Minibinder replacements against a DUF1801 domain-containing protein

Target, a DUF1801 domain-containing protein from a Verrucomicrobiota bacterium (possibly one domain of it): MNRDFESIFASLREILRRHSKNLTVTEDTPTRYTLNGGKHPTHKTPVDIAWIHIGKNYVSFHHMGVYGCERLRESLSPALKARMQGESCFNFKKPDEALFKELDQMTVHGFAAFRKAGHL

Starting binder, 70 residues: MLREVPAEETYKGIRLLRDGNRYFLEVNGKRDEIFLALLIAFILQAHIKDKEESRRIADDLIRAYRRARQ

This is the structural model for those sequences.
């Protein structure tokens, strides 16, 4: 396992753990961490709302709030946008404390938007 | 009149549909109304266990949804 990947994973896991109150941790392994508790309007099973995994080429951070909040997506720094893959995923090969601080703020705002919209 | 919103790829049993300014996601014959992009991802997660497959399809359909609404 890449030592940078372990360090990145630990940092990102702490971001999600800090904001996990009233959410369910459905994966918690050395390579995966998943928060569940999203409210689907027509299905009773709660959905995963944020997760992290160590992949082959990078550590990925996923936050479903980025799908649903245009203002949140528009407020992302150019540096953080450069790490995006697709529409809700951020990939890292090296630790970056400034970007992780931005991700922490994004996570808080994304979950707040979910609660306001009734998705948490 | 319901019409399919074109995405980059075609997915068996999965269609994004529109009727004027109303949008729907149909998965295996089950239709749910979509009023924001997040709902596409939530619905697909309920039907597709593989997180990477679910995310890849959601990204494509969400881009299609956003394009259609502009």
């Amino acid at each position: 396992m890449n030592r940078d990947f372990e360090s990145i994973f630990a940092s990102l896991r702490e971001i999600l753990r800090r904001h996990s109150k009233n959410l369910t941790v459905t994966e918690d392994t050395p390579t995966r961490y998943t928060l569940n508790g999203g409210k689907h309007p027509t299905h009773k099973t709660p959905v995963d709302i944020a997760w992290i995994h160590i992949g082959k080429n990078y550590v990925s951070f996923h936050h479903m709030g980025v799908y649903g909040c245009e203002r949140l997506r528009e407020s992302l720094s150019p540096a953080l946008k450069a790490r995006m893959q697709g529409e809700s995923c951020f990939n890292f090969k090296k630790p970056d404390e400034a970007l992780f601080k931005e991700l922490d703020q994004m996570t808080v705002h994304g979950f707040a938007a979910f609660r306001k919209a009734g998705h948490l | 009149m319901l019409r399919e919103v074109p995405a980059e790829e075609t997915y068996k049993g999965i269609r994004l549909l529109r009727d004027g300014n109303r949008y729907f996601l149909e998965v295996n014959g089950k239709r749910d109304e979509i009023f924001l992009a997040l709902l596409i991802a939530f619905i697909l997660q309920a039907h597709i266990k593989d997180k990477e497959e679910s995310r890849r399809i959601a990204d494509d359909l969400i881009r299609a949804y956003r394009r259609a609404r502009q």

The site included the target's helical residues M64, Y67 and F114, strand residues D48 and W51, and loop residues H40, E87 and H119. The binder's first helix laid L38 and F42 against target M64 and H119, while its second reached target D48 with K51 and target E87 with D59, R63 and R66. All structures and effects below were computed, not measured. Each mutant was built on and compared with the template, the best design up to that point.

Bearing D32R and F42R, the binder was predicted to bind less strongly. Binder D32, on the third strand, had only grazed the target, but F42 had lain against target K39, H40, V47, M64 and H119. The mutant could not be placed reliably. A positive charge may have suited that partly nonpolar patch poorly.

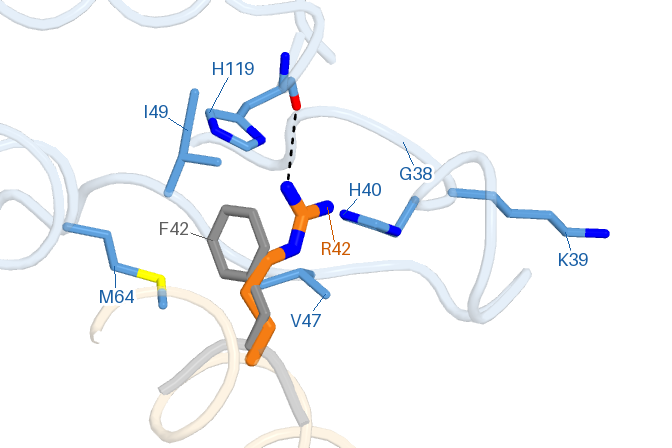
F42R near target H40, V47, M64 and H119, with the old side chain gray, the new one orange and target residues blue. In every panel, a dashed line is a polar contact in that particular model; the discussion ignores those that don't recur across predictions.

It seemed that D59Q with R63Q left predicted affinity far lower. On the second helix, binder D59 had hydrogen-bonded to target Y67 and the E87 backbone, and R63 had formed a salt bridge with E87. Glutamine removed both charges, and no dependable complex emerged.

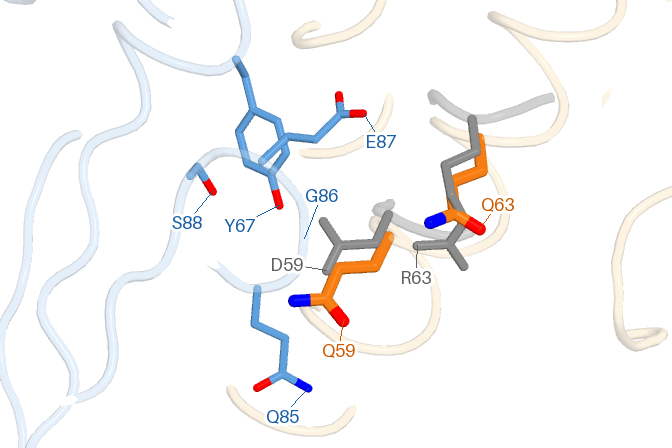
D59Q and R63Q beside target Y67, G86 and E87.

The verdict on L36D with I43V was a predicted gain. Binder L36, in a loop, had hardly reached target H119, whereas aspartate hydrogen-bonded to it. The smaller V43 kept the first helix's contact with target H40, and binder L39 now met H40 and H119. The new hydrogen bond and closer seating may both have helped. This mutant became the template.

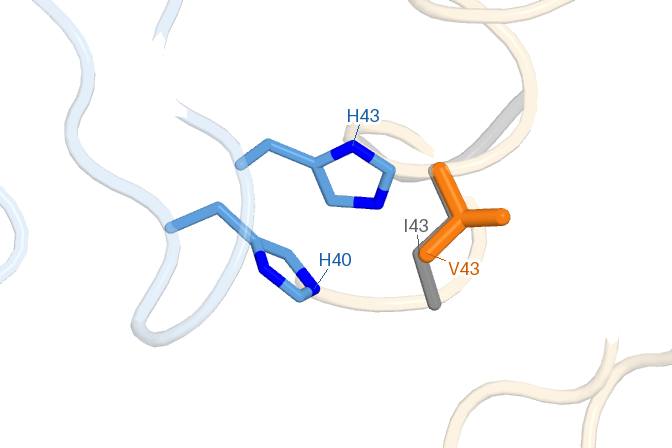
I43V beside target H40 and H43.

For D32N, L38Q and F42N, the computed call was worse. Binder N32 kept the template's hydrogen bond to target T42, but Q38 lost target Y67. N42 hydrogen-bonded to the backbone of target K39 and retained only V47 of the ring's nonpolar partners. Two amides probably covered this surface less well than leucine and phenylalanine.

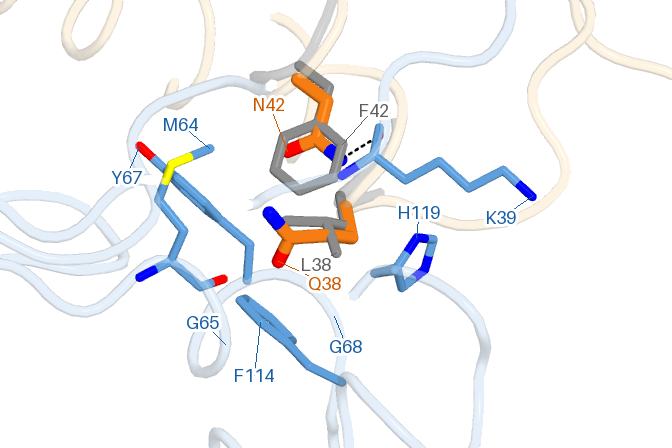
F42N and L38Q among target K39, M64, Y67, F114 and H119.

With F42E, Q45L and R55G, the binder was expected to hold the target less tightly. Binder E42 hydrogen-bonded to target H119 but covered less surface, and put an acid beside target V47 and M64, a likely cost. L45, on the first helix, exchanged a hydrogen bond to the target's D48 backbone for contact with W51 and M64. Position 55 made little contact before or after, though glycine may have loosened the second helix.

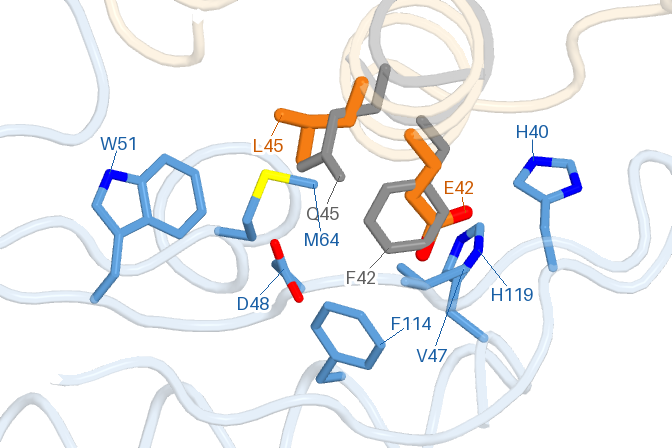
F42E and Q45L near target V47, D48, W51 and M64.

Q45E with K51E appeared to leave modelled affinity much lower. Binder K51 had formed salt bridges with target E27 and D48, and Q45 had also touched D48. The mutant's position on the target was uncertain, plausibly because two new acids were repelled by this acidic patch.

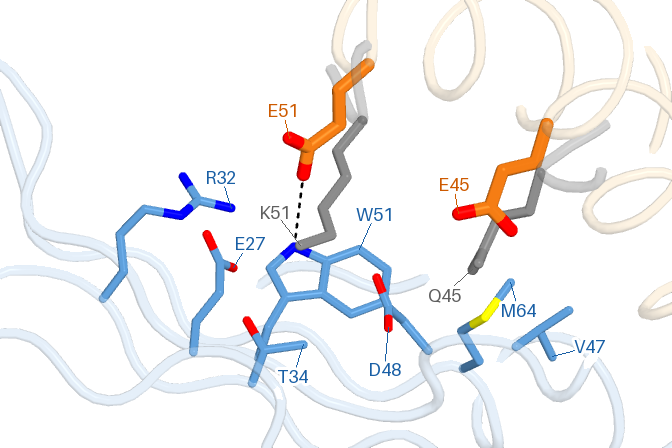
K51E and Q45E near target E27, R32, D48 and W51.

D36Q with D59N was judged a large predicted loss. Binder Q36 still hydrogen-bonded to target H119, and N59 to target Y67, but N59 no longer touched G86 or the E87 backbone. Binder L39 also lost target H40 and H119. An amide at 59 seemed a poor stand-in for the carboxylate, although its effect was not separated from that of D36Q.

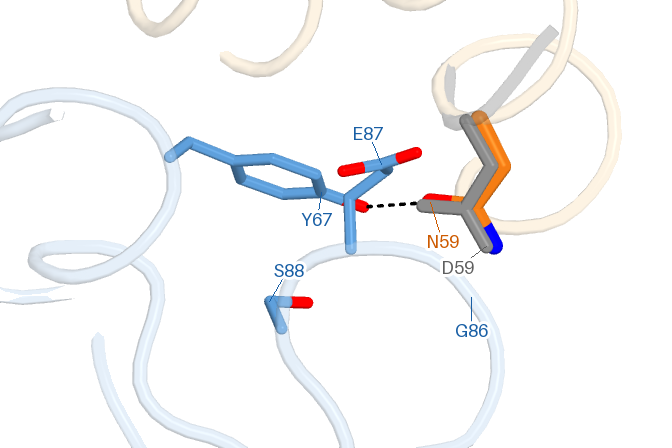
D59N beside target Y67, G86 and E87.

L38S with Q45Y drew a computed call of no real difference. Binder S38 kept only target F114 of leucine's partners and added a hydrogen bond to the G68 backbone. Y45 left target D48 for W51 and M64. Its ring may have made up for the surface given up at 38. The template was unchanged.

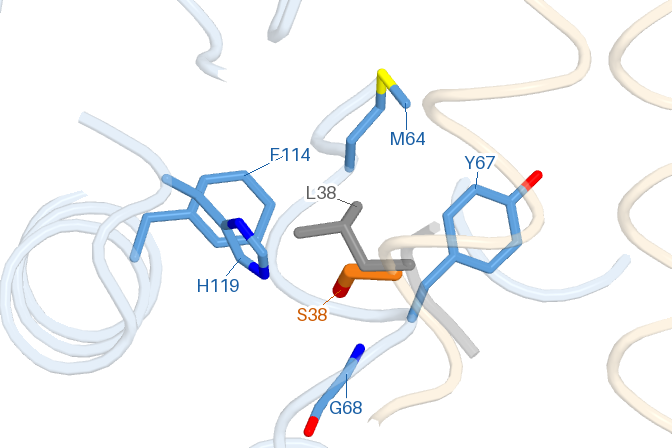
L38S among target M64, Y67, G68 and F114.

Carrying A41V, I57Y and R63W, the binder was predicted to bind far less strongly. On the first helix, A41 had rested on target Y67, while I57 on the second had no lasting target contact. No trustworthy placement was found. Tryptophan could not replace binder R63's salt bridge to target E87, and the two other larger side chains may have caused crowding.

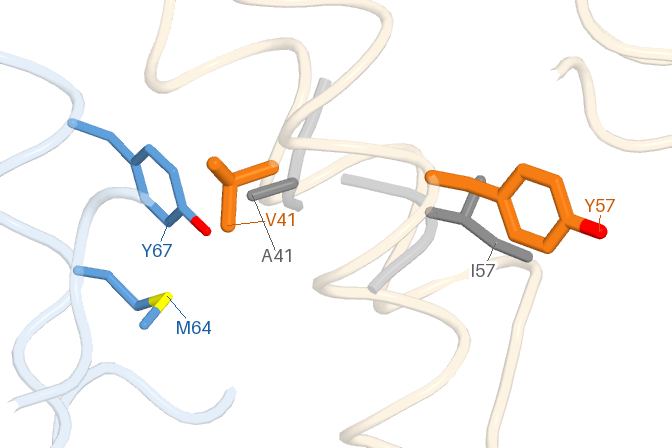
A41V and I57Y with target M64 and Y67.

It seemed that L38Y, L39I and R63N left predicted affinity lower. Binder Y38 left target M64 and Y67, met G68 and hydrogen-bonded to H119, while binder D36 lost its own bond to that histidine. The hydroxyl may have competed for it. I39 no longer rested on target H40 and H119, and N63 reduced the salt bridge with target E87 to a hydrogen bond.

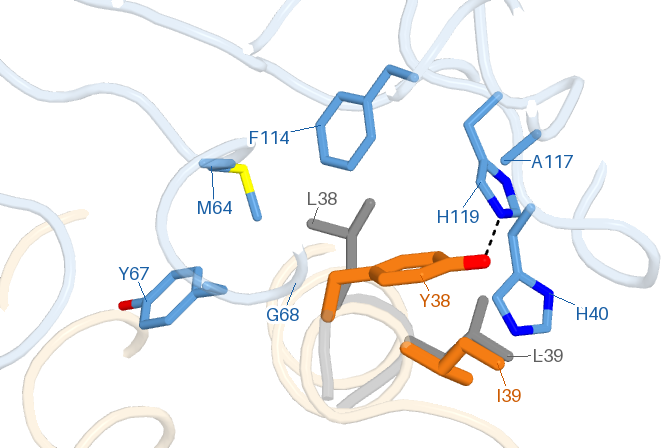
L38Y and L39I near target H40, G68, F114 and H119.

The verdict on A41P with S54F was a modelled gain. Binder P41 stayed on target Y67, as alanine had. On the second helix, S54 had made no consistent contact, but F54 lay against target W51 and M64. Binder A58 picked up target Y67 as L38 left it. Covering tryptophan and methionine with an aromatic ring was the likeliest benefit, though it was not tested alone. Both replacements entered the template.

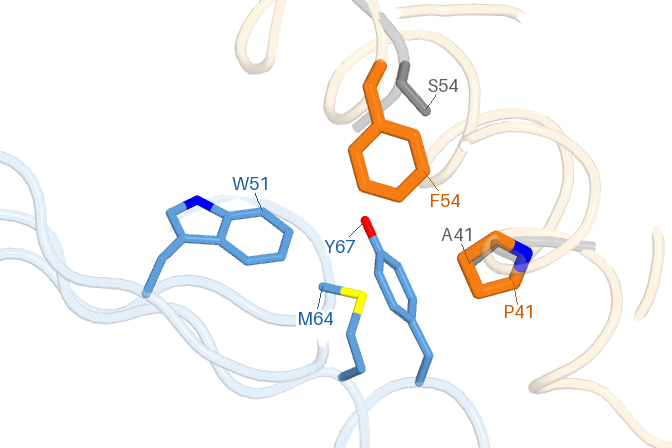
A41P and S54F with target W51, M64 and Y67.

For R15K with L39D, the predicted call was worse. Binder position 15, on the first strand, stayed clear of the target. D39 hydrogen-bonded to target H40 but lost H119, and the hydrogen bonds from binder D32 to target T42 and H43, and from binder D36 to target H119, disappeared. Leucine's shape probably suited the space between H40 and H119 better.

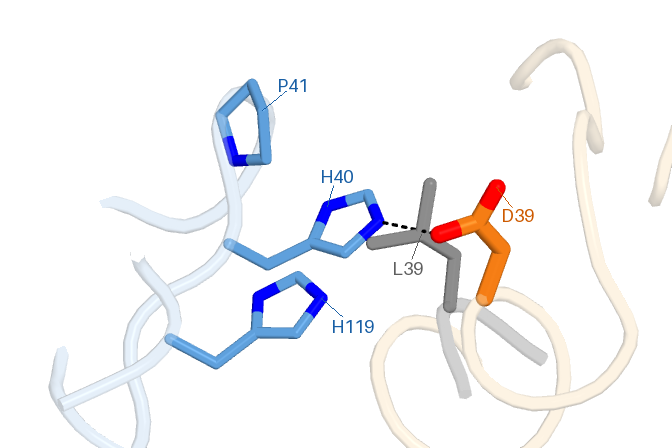
L39D near target H40, P41 and H119.

Bearing F42Y, A58I and R66Y, the binder was expected to bind much more weakly. Binder Y42 shifted from target I49 and M64 toward H40, H43 and F114, and hydrogen-bonded to the H119 backbone. I58 stayed on target Y67. Binder Y66 kept a hydrogen bond to the Y67 backbone but lacked arginine's salt bridge with target E87, and binder D32 lost its hydrogen bonds. The displaced ring and missing charge could each have contributed.

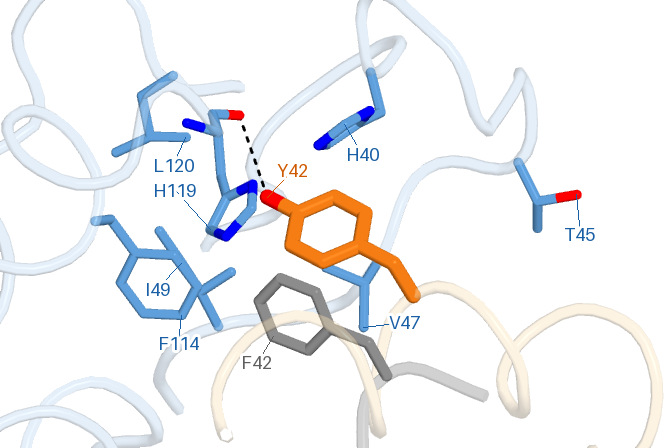
F42Y among target H40, V47, I49, F114 and H119.

L38F, F42G and I48L together appeared to leave computed affinity higher. Binder L38 had touched target M64, F114 and H119; F38 gave up M64 but spread over G65, G68, C69, A113, F114, A117 and H119. G42 made almost no contact, and loop position 48 had no regular partner either way. Binder A37 reached target G68, and binder A46 reached target H43. Removing the ring one turn away may have let F38 and its helix settle closer. All three replacements were carried forward.

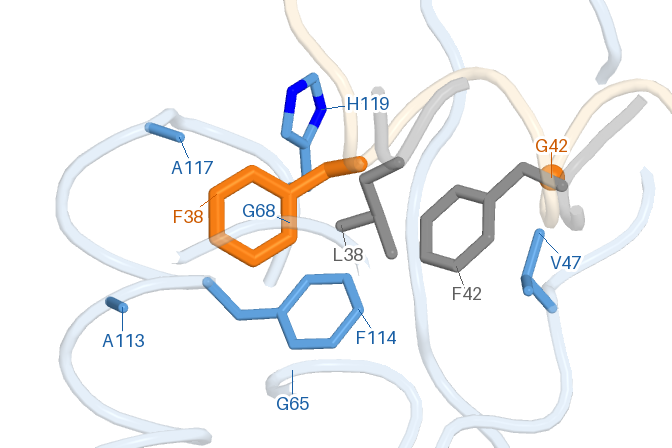
L38F and F42G with target V47, G65, G68, F114 and H119.

F38V with F54H was rated a large predicted loss. Binder F38 had filled the patch around target G68 and F114, and F54 had covered target W51, M64 and Y67. The mutant had no well-defined docking position. Valine was probably too short for the first patch, and histidine may have been too polar for the second.

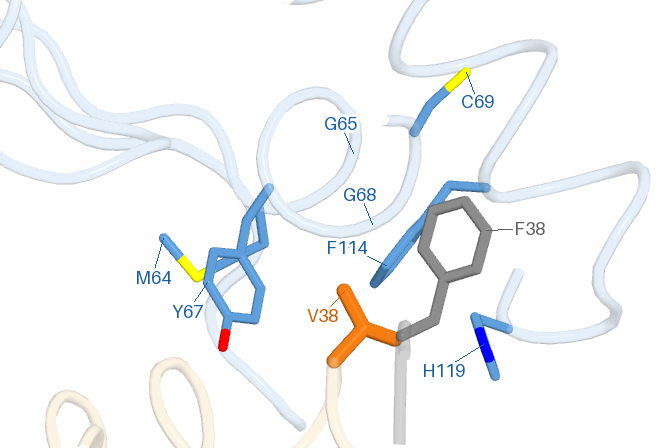
F38V among target G65, G68, C69, F114 and H119.

For Q45P, D59E and R63Q, the computed call was far worse. Proline removed the side chain with which binder Q45 had met target D48, and may have distorted the first helix. E59 kept its charge but was longer than the aspartate that had fitted against target Y67, G86 and E87, and Q63 could not form the salt bridge to E87. The modelled complex was too uncertain to show which mattered.

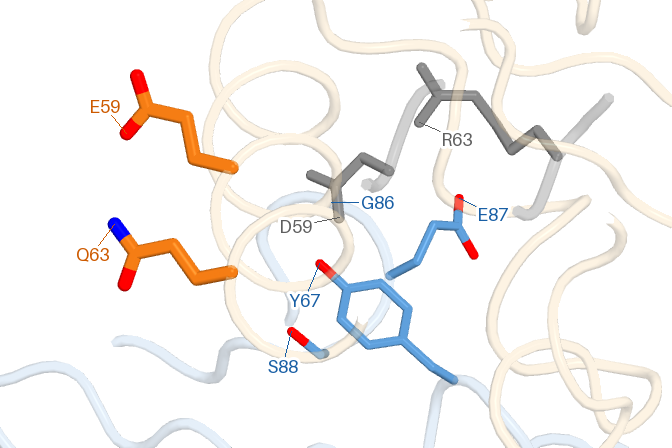
D59E and R63Q, laid onto the template's pose, beside target Y67, G86 and E87.

With A37T, F38T and V43Q, the binder was predicted to bind far less strongly. Binder A37 and F38 had sat against target G68, and V43 against target H40. No convincing pose remained. All three replacements added polarity to the contact face of the first helix, and threonine at 38 presumably left most of the ring's space empty.

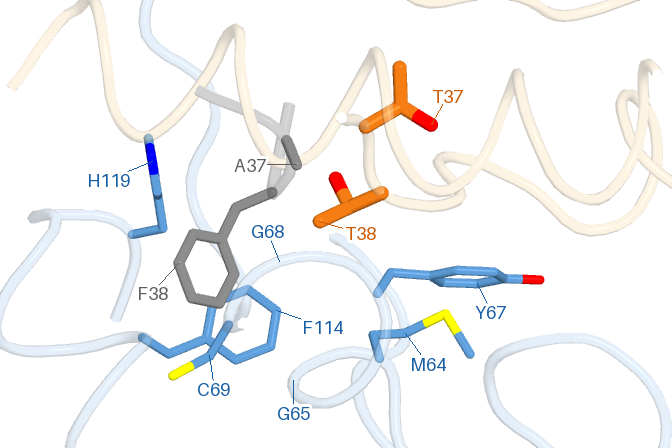
F38T and A37T, laid onto the template's pose, near target G65, G68, F114 and H119.

The best design overall carried L36D, L38F, A41P, F42G, I43V, I48L and S54F. Its interface was predicted with confidence, and it ranked far above the starting binder.

Final sequence: MLREVPAEETYKGIRLLRDGNRYFLEVNGKRDEIFDAFLIPGVLQAHLKDKEEFRRIADDLIRAYRRARQ

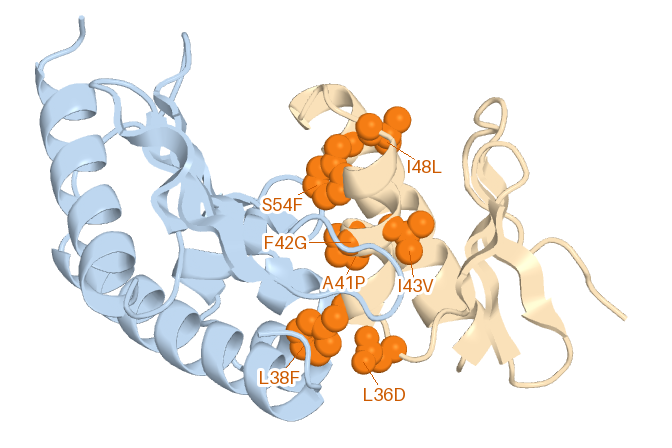
The final complex, with the target pale blue, the binder pale orange and side chains that differ from the start as orange spheres.

The predictions favored two aromatic anchors on the binder: F38 over target G65, G68, F114 and H119, and F54 over target W51, M64 and Y67. F38 was favored together with glycine at 42, while mutants with charged or polar side chains at 42 all fared worse. Before F38 arrived, serine at 38 was tolerated alongside Y45; afterwards, mutants with valine or threonine there fell sharply. Near target H40 and H119, the favored binder residues were aspartate at 36, leucine at 39 and valine at 43.

On the polar side, the predictions favored binder K51 facing target D48, D59 against target Y67 and the E87 backbone, and R63 and R66 paired with target E87. Every mutant that altered one of these four did worse, and those altering D59 always far worse. Binder position 45 accepted glutamine or, alongside S38, tyrosine. Since replacements always came in groups, these preferences were inferences, but they argued against acids facing target D48, loss of the positive charges around target E87, and shrinking the two aromatic anchors.